Biochemist: Which surface does this nanobody cover on the carrier domain-containing protein from Oxalobacteraceae?

Target: MSDFNNRAALEQKIADILRKLLMIEDDIVLDVKADLVGQIGLDSIEAFDAVATLHEILGESIPTTFNPKASNSIDLLSTYIFQQFGDTGVGKILAVDIDELNMADADDSL

Starting nanobody: EVQLLESGGGLVQAGDSLRLSCAASGRTSSIKASGWFRQAPGKEREFVAAIGSSSGVTYYADSVKGRFTISRDNAKNTVYLQMNSLKPEDTAIYYCAAASGYSQLRRRDERLYNYWGQGTQVTVSS

Backbone model:
Amino acid sequence: MSDFNNRAALEQKIADILRKLLMIEDDIVLDVKADLVGQIGLDSIEAFDAVATLHEILGESIPTTFNPKASNSIDLLSTYIFQQFGDTGVGKILAVDIDELNMADADDSL
Amino acid sequence: EVQLLESGGGLVQAGDSLRLSCAASGRTSSIKASGWFRQAPGKEREFVAAIGSSSGVTYYADSVKGRFTISRDNAKNTVYLQMNSLKPEDTAIYYCAAASGYSQLRRRDERLYNYWGQGTQVTVSS
């Protein structure tokens, strides 16, 4: 079935979302299991903004029981999305158009 | 196209409370974040508060944290700013703003908001 393929696709999509949001250079490889603080210098504000962005894509509020450790790696974020929102939520993340994430990219109009 | 209309401004005494409302119309499903900005006479417009439309994440300027609360009623397409313990320094025109992109990064930056209301005056006398 597609659950195994969806996990890898979800991990790649989250990596692509993070790359776009944080303007990570294309030549930097994002390891899905490695700590995001260590690999890209993600601070706690950026981590929370990424979580908030994922929930806007999902159309869901952030649960009051949300564990911030879920944002420590792409792997943990993927686990959280599967556990909390199931195949429906995974599908919403997979469907997002990366080019439409930011209306105001880091261009000169900012 | 989204249109925003603020209401609830007025003249109050220091220490009083006011609630501002921002009613959205048009393609309101495109709104992913809403915010409040304010501009005092002779000053640049400054960020006050923001809220993610679905996530519910809130952001506040340090000068209003603990006194102001942003909230949202999605059924009414309306965002509120509850302003408690008002000070003369809060006197300003308050603007409602909305953004259509999913990113919640830089919600304090007014350049990320593509829809704006006309503003409502809040005056706090000492």

Structural biologist: A helical face mixing acidic and hydrophobic residues, plus nearby loops. CDR2 gathers around target Glu56, while CDR3 stretches from target Leu21 to Leu101. Numbering is sequential along each chain, not by an antibody scheme. All structures and outcomes here are computed, not measured.

Biochemist: The first trial mutates the binder's serine 103 to isoleucine and arginine 107 to glutamine, in CDR3.

Structural biologist: Predicted binding is improved. Position 103 trades a backbone hydrogen bond with target Leu101 for a light touch on Met103, and 107 makes no lasting contact either way. Binder Arg106 gains a salt bridge with target Asp49, which may help. This becomes the baseline.

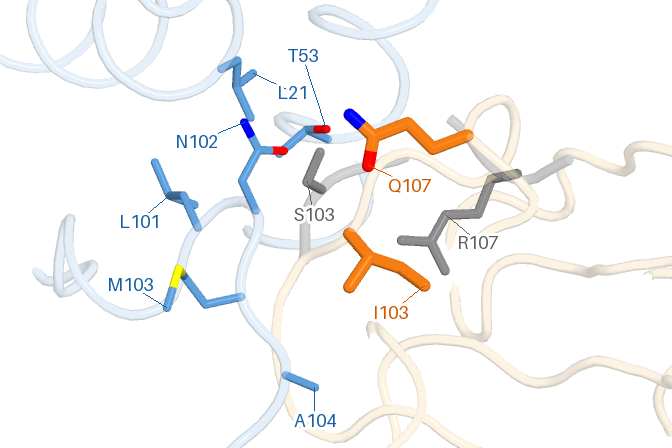
Serine 103 to isoleucine and arginine 107 to glutamine near target Leu101 and Met103, with old side chains gray, new ones orange and target residues blue. The close-ups each come from a single predicted structure, whose polar contacts are dashed; a bond that most other predictions lack is treated as absent in the text.

Biochemist: What about serine 54 to lysine, with asparagine 114 to arginine?

Structural biologist: Predicted binding is greatly reduced. Binder Ser54 sits against target Glu56 and Gly59, while Asn114 only grazes target Asp105. Lysine may crowd CDR2, but the variant has no reliable placement to inspect.

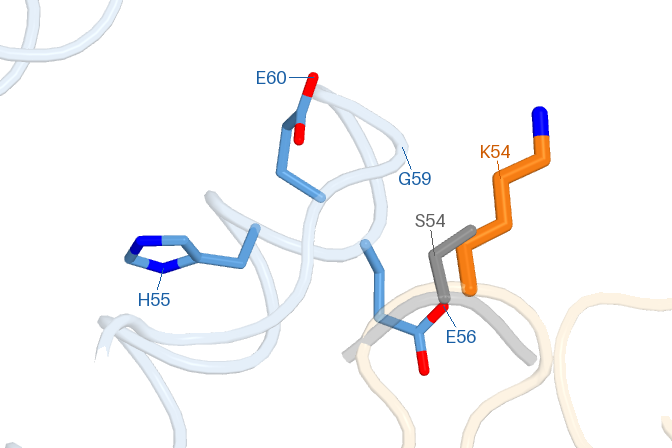
Serine 54 to lysine beside target Glu56 and Gly59.

Biochemist: Lysine 32 to threonine, in CDR1, and glycine 52 to aspartate?

Structural biologist: A far poorer predicted binder, with no convincing docking. Both original residues skim target Glu56, so removing a positive charge and adding a negative one plausibly causes repulsion.

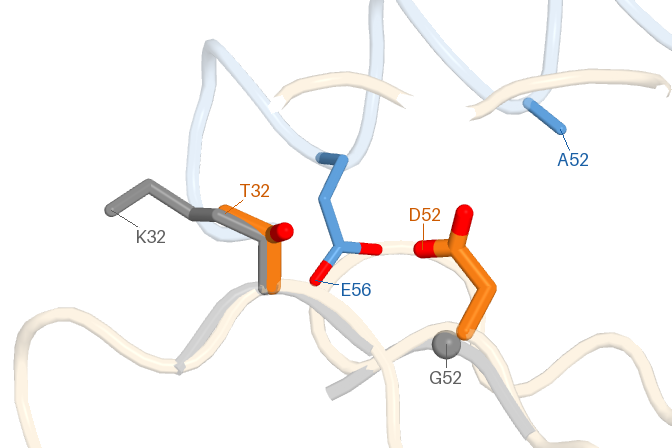
Lysine 32 to threonine and glycine 52 to aspartate, overlaid on the baseline pose near target Ala52 and Glu56.

Biochemist: And glycine 52 to lysine, with tyrosine 102 to glutamine?

Structural biologist: Predicted binding drops sharply, and the complex is uncertain. In the baseline, Tyr102 lies against target Glu56, Ile57, Val96, Glu100 and Leu101. Glutamine probably cannot replace that broad ring, and lysine may not fit at 52.

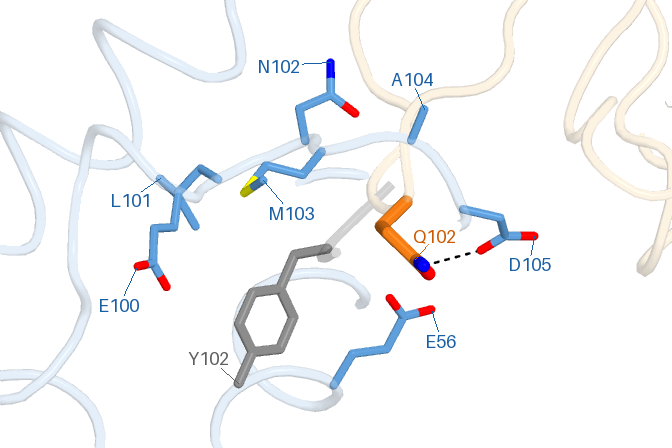
Tyrosine 102 to glutamine near target Glu56, Glu100 and Leu101.

Biochemist: Tyrosine 102 to tryptophan, plus glutamine 104 to glutamate?

Structural biologist: Much poorer as a predicted binder, with no dependable pose. Binder Gln104 hydrogen-bonds to target Asn102 and the backbone of Leu21. Glutamate cannot donate such bonds and may repel target Asp49, while tryptophan may be too large.

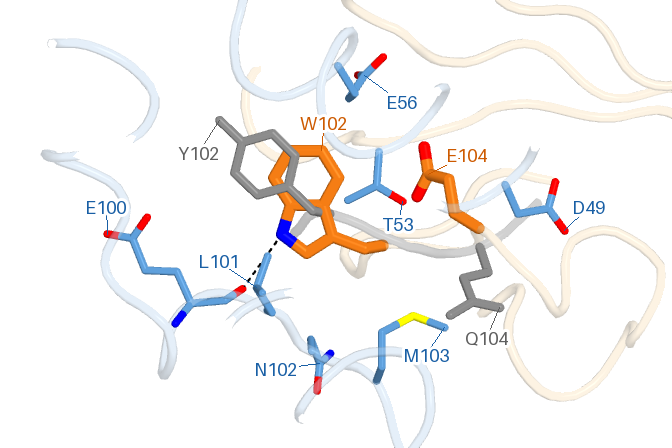
Tyrosine 102 to tryptophan and glutamine 104 to glutamate near target Asp49, Glu56 and Leu101.

Biochemist: How about tyrosine 102 to isoleucine and leucine 112 to lysine?

Structural biologist: Predicted binding is strongly reduced, leaving the docking unresolved. Isoleucine is hydrophobic but lacks tyrosine's flat reach. Binder Leu112 only brushes target Asn102 and Ala104, so I suspect the lost ring.

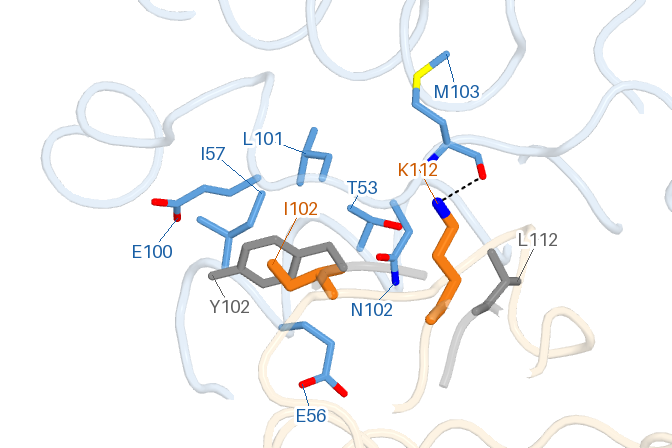
Tyrosine 102 to isoleucine and leucine 112 to lysine near target Ile57, Leu101 and Asn102.

Biochemist: Glutamine 104 to isoleucine, with arginine 108 to proline?

Structural biologist: That is a better predicted binder. Position 104 exchanges its hydrogen bonds for packing against target Leu21 and Asp49, and a hydrophobic side chain plausibly suits that leucine. Neither residue at 108 holds a contact, though proline could stiffen CDR3. Both mutations join the baseline.

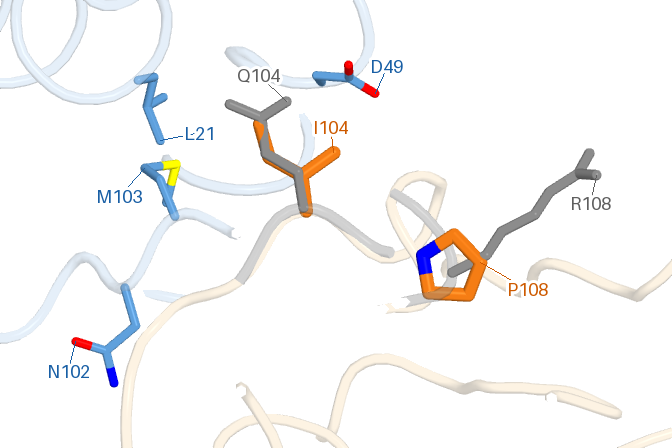
Glutamine 104 to isoleucine and arginine 108 to proline near target Leu21 and Asp49.

Biochemist: Tyrosine 102 to lysine and isoleucine 104 to phenylalanine?

Structural biologist: Predicted binding falls steeply, with no trustworthy arrangement. Lysine brings charge to the patch around target Ile57 and Val96, and phenylalanine adds bulk beside target Leu21. Either could be responsible.

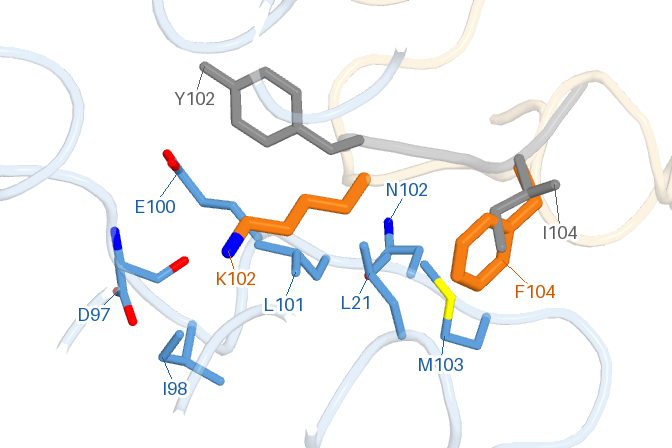
Tyrosine 102 to lysine and isoleucine 104 to phenylalanine, overlaid on the baseline pose near target Leu21 and Leu101.

Biochemist: Serine 54 to proline, together with aspartate 109 to asparagine?

Structural biologist: It is a far poorer predicted binder and cannot be placed reliably. Binder Ser54 hydrogen-bonds through its backbone to target Glu56, and proline has no amide hydrogen to offer. Binder Asp109 has no persistent contact, making it the less likely cause.

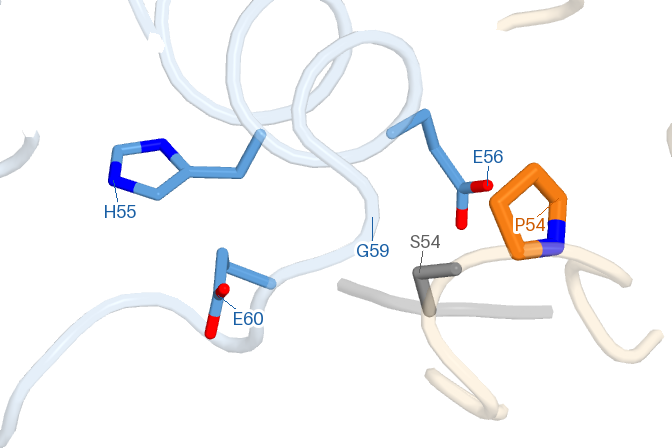
Serine 54 to proline beside target Glu56 and Gly59.

Biochemist: What does glycine 101 to lysine do?

Structural biologist: It improves predicted binding. Glycine merely grazes target Glu100, whereas lysine lies along Glu100 and Asn102 and hydrogen-bonds to the backbone of Asp99. Its length and charge seem to suit this acidic stretch. Binder Gln107 also gains a hydrogen bond to target Ala104's backbone. This is the new baseline.

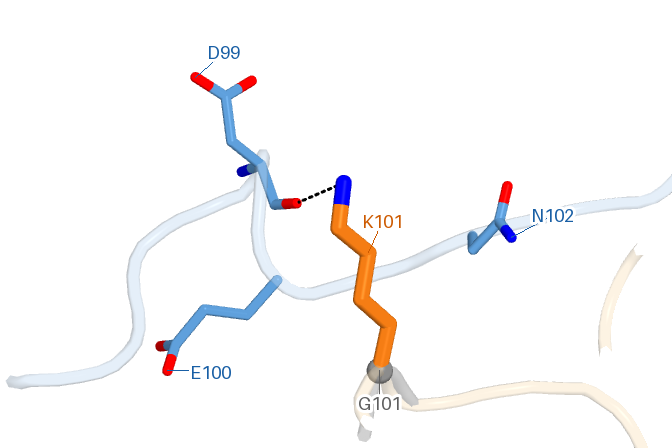
Glycine 101 to lysine beside target Asp99, Glu100 and Asn102.

Biochemist: Glycine 52 to alanine and isoleucine 104 to leucine?

Structural biologist: Predicted binding is greatly reduced. Alanine skims target Glu56 as glycine does. Leucine keeps target Leu21 and Asp49, but it and binder Leu112 both lose the baseline's packing against target Met103. Side-chain shape may matter, or position 52 may need glycine.

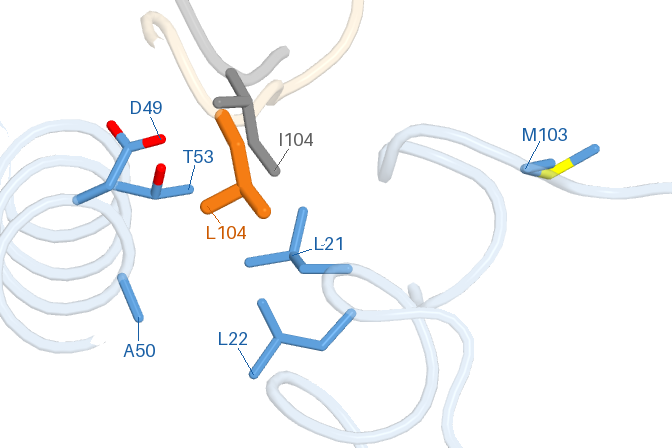
Isoleucine 104 to leucine near target Leu21, Asp49 and Met103.

Biochemist: Tyrosine 102 to aspartate, with isoleucine 104 to valine?

Structural biologist: A much poorer predicted binder, its position uncertain. Aspartate would put negative charge near target Glu56 and Glu100, and valine has less reach toward target Leu21 and Met103.

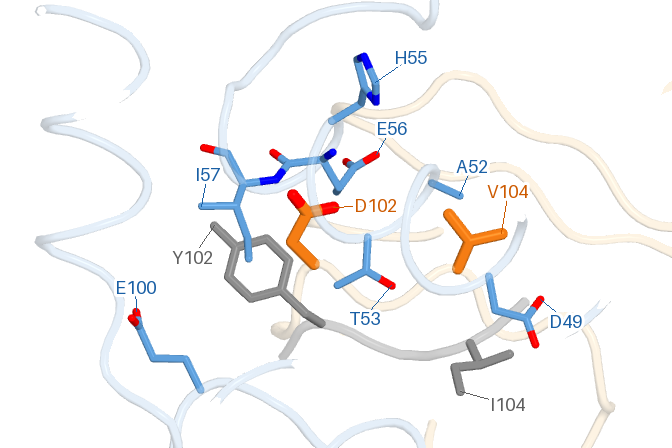
Tyrosine 102 to aspartate and isoleucine 104 to valine, overlaid on the baseline pose near target Asp49, Glu56 and Glu100.

Biochemist: Lysine 101 to leucine and tyrosine 102 to phenylalanine?

Structural biologist: Predicted binding is sharply reduced, and no clear complex emerges. Leucine cannot make lysine's hydrogen bond to target Asp99. Phenylalanine keeps the ring but drops the hydroxyl, whose importance this pairing leaves open.

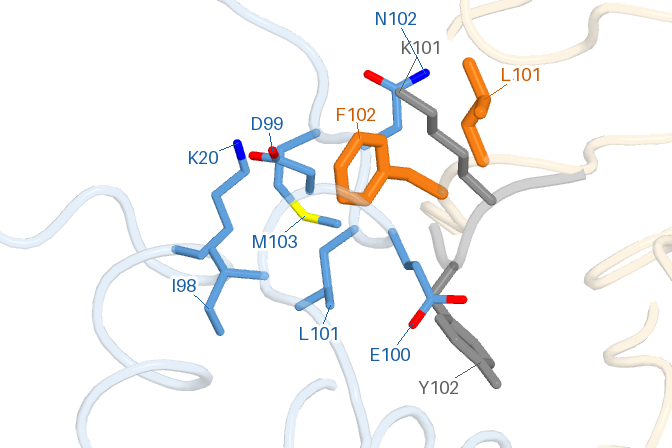
Lysine 101 to leucine and tyrosine 102 to phenylalanine, overlaid on the baseline pose near target Asp99, Glu100 and Leu101.

Biochemist: Lysine 101 to tyrosine, plus arginine 106 to tyrosine?

Structural biologist: This is a far poorer predicted binder. Position 101 loses its hydrogen bond and only brushes target Glu100. Tyr106 still rests against target Ile45 and Asp49, but without the salt bridge. Losing both positive charges probably hurts on so acidic a surface.

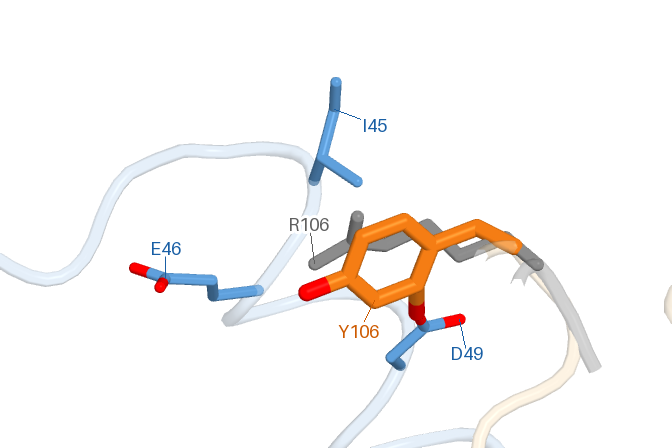
Arginine 106 to tyrosine beside target Ile45, Glu46 and Asp49.

Biochemist: And isoleucine 103 to asparagine?

Structural biologist: That alone greatly reduces predicted binding. Both residues lie against target Asn102, but neighbouring binder Ile104 loses target Met103. Isoleucine may help shape the loop, though the contacts hardly explain so large a drop.

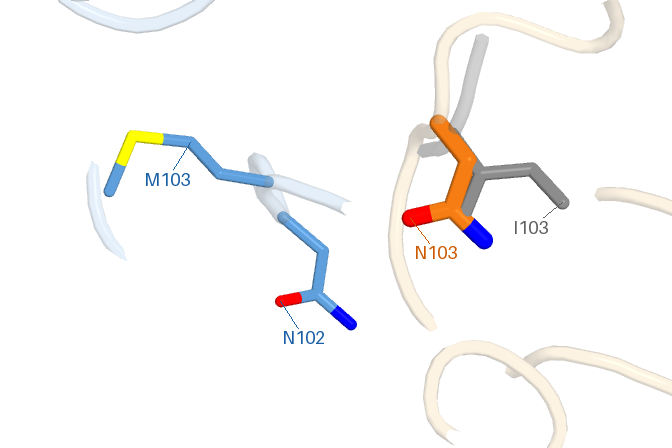
Isoleucine 103 to asparagine beside target Asn102 and Met103.

Biochemist: Serine 55 to phenylalanine and arginine 111 to proline?

Structural biologist: Predicted binding is much reduced, without a credible docking. Binder Ser55 nestles against target His55 and hydrogen-bonds to Glu56 through both backbone and side chain. Phenylalanine removes the hydroxyl and adds bulk. Binder Arg111 only grazes the target's tail, but proline could distort CDR3.

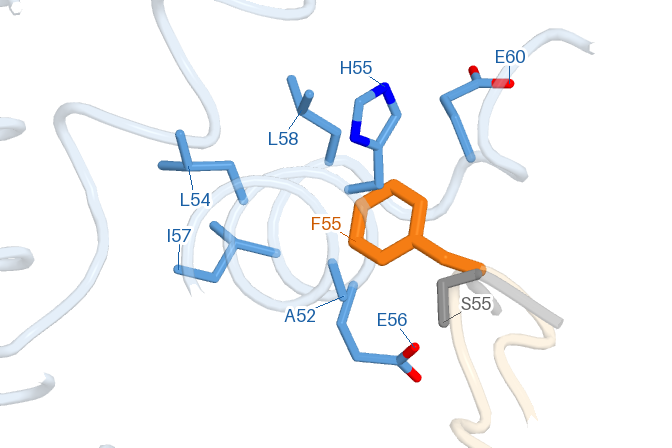
Serine 55 to phenylalanine, overlaid on the baseline pose near target His55 and Glu56.

Biochemist: Isoleucine 104 to phenylalanine, with glutamine 107 to arginine?

Structural biologist: A far poorer predicted binder results. Phenylalanine keeps isoleucine's partners and adds target Leu22, but arginine loses the hydrogen bond and packing with target Ala104. That loss, or a strained fit for the ring, may outweigh the added contact.

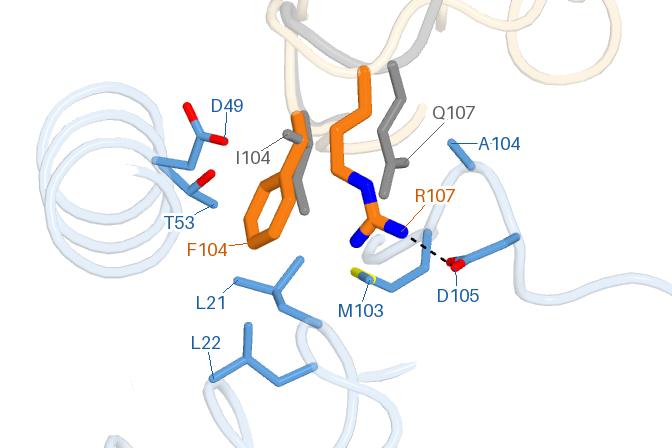
Isoleucine 104 to phenylalanine and glutamine 107 to arginine near target Leu21, Leu22 and Ala104.

Biochemist: Which design comes out best overall?

Structural biologist: The baseline carrying Lys101, Ile103, Ile104, Gln107 and Pro108. It is a far better predicted binder than the start, with a confidently modelled interface.

Final nanobody: EVQLLESGGGLVQAGDSLRLSCAASGRTSSIKASGWFRQAPGKEREFVAAIGSSSGVTYYADSVKGRFTISRDNAKNTVYLQMNSLKPEDTAIYYCAAASKYIILRQPDERLYNYWGQGTQVTVSS

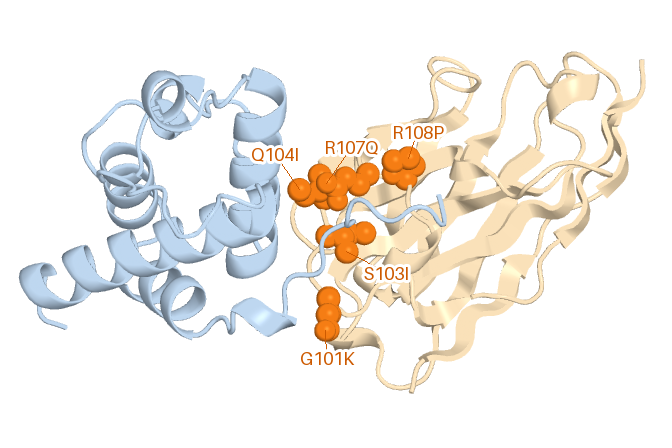
The final complex, with the target pale blue, the binder pale orange and side chains that differ from the start as orange spheres.

Biochemist: So what does this target want from a binder?

Structural biologist: The predictions favor a compact CDR2, with Gly52 and serines 53 to 55 around target Glu56, and hydrophobic Val57 against target Phe48, Ala52 and Ile62. In CDR3, they favor binder Tyr102 over target Ile57, Val96 and Leu101, isoleucine at 103, and another at 104 against target Leu21 and Met103. Around these, binder Lys101 meets target Asp99 and Glu100, Arg106 pairs with target Asp49, and Gln107 bonds to the target's backbone.

They disfavor bulk or proline in CDR2, added negative charge near the target's acids, asparagine at 103, and replacing binder Lys101, Tyr102 or Ile104. Apart from lysine 101 and isoleucine 103, those preferences rest on paired mutations or contacts alone, so they remain inferences.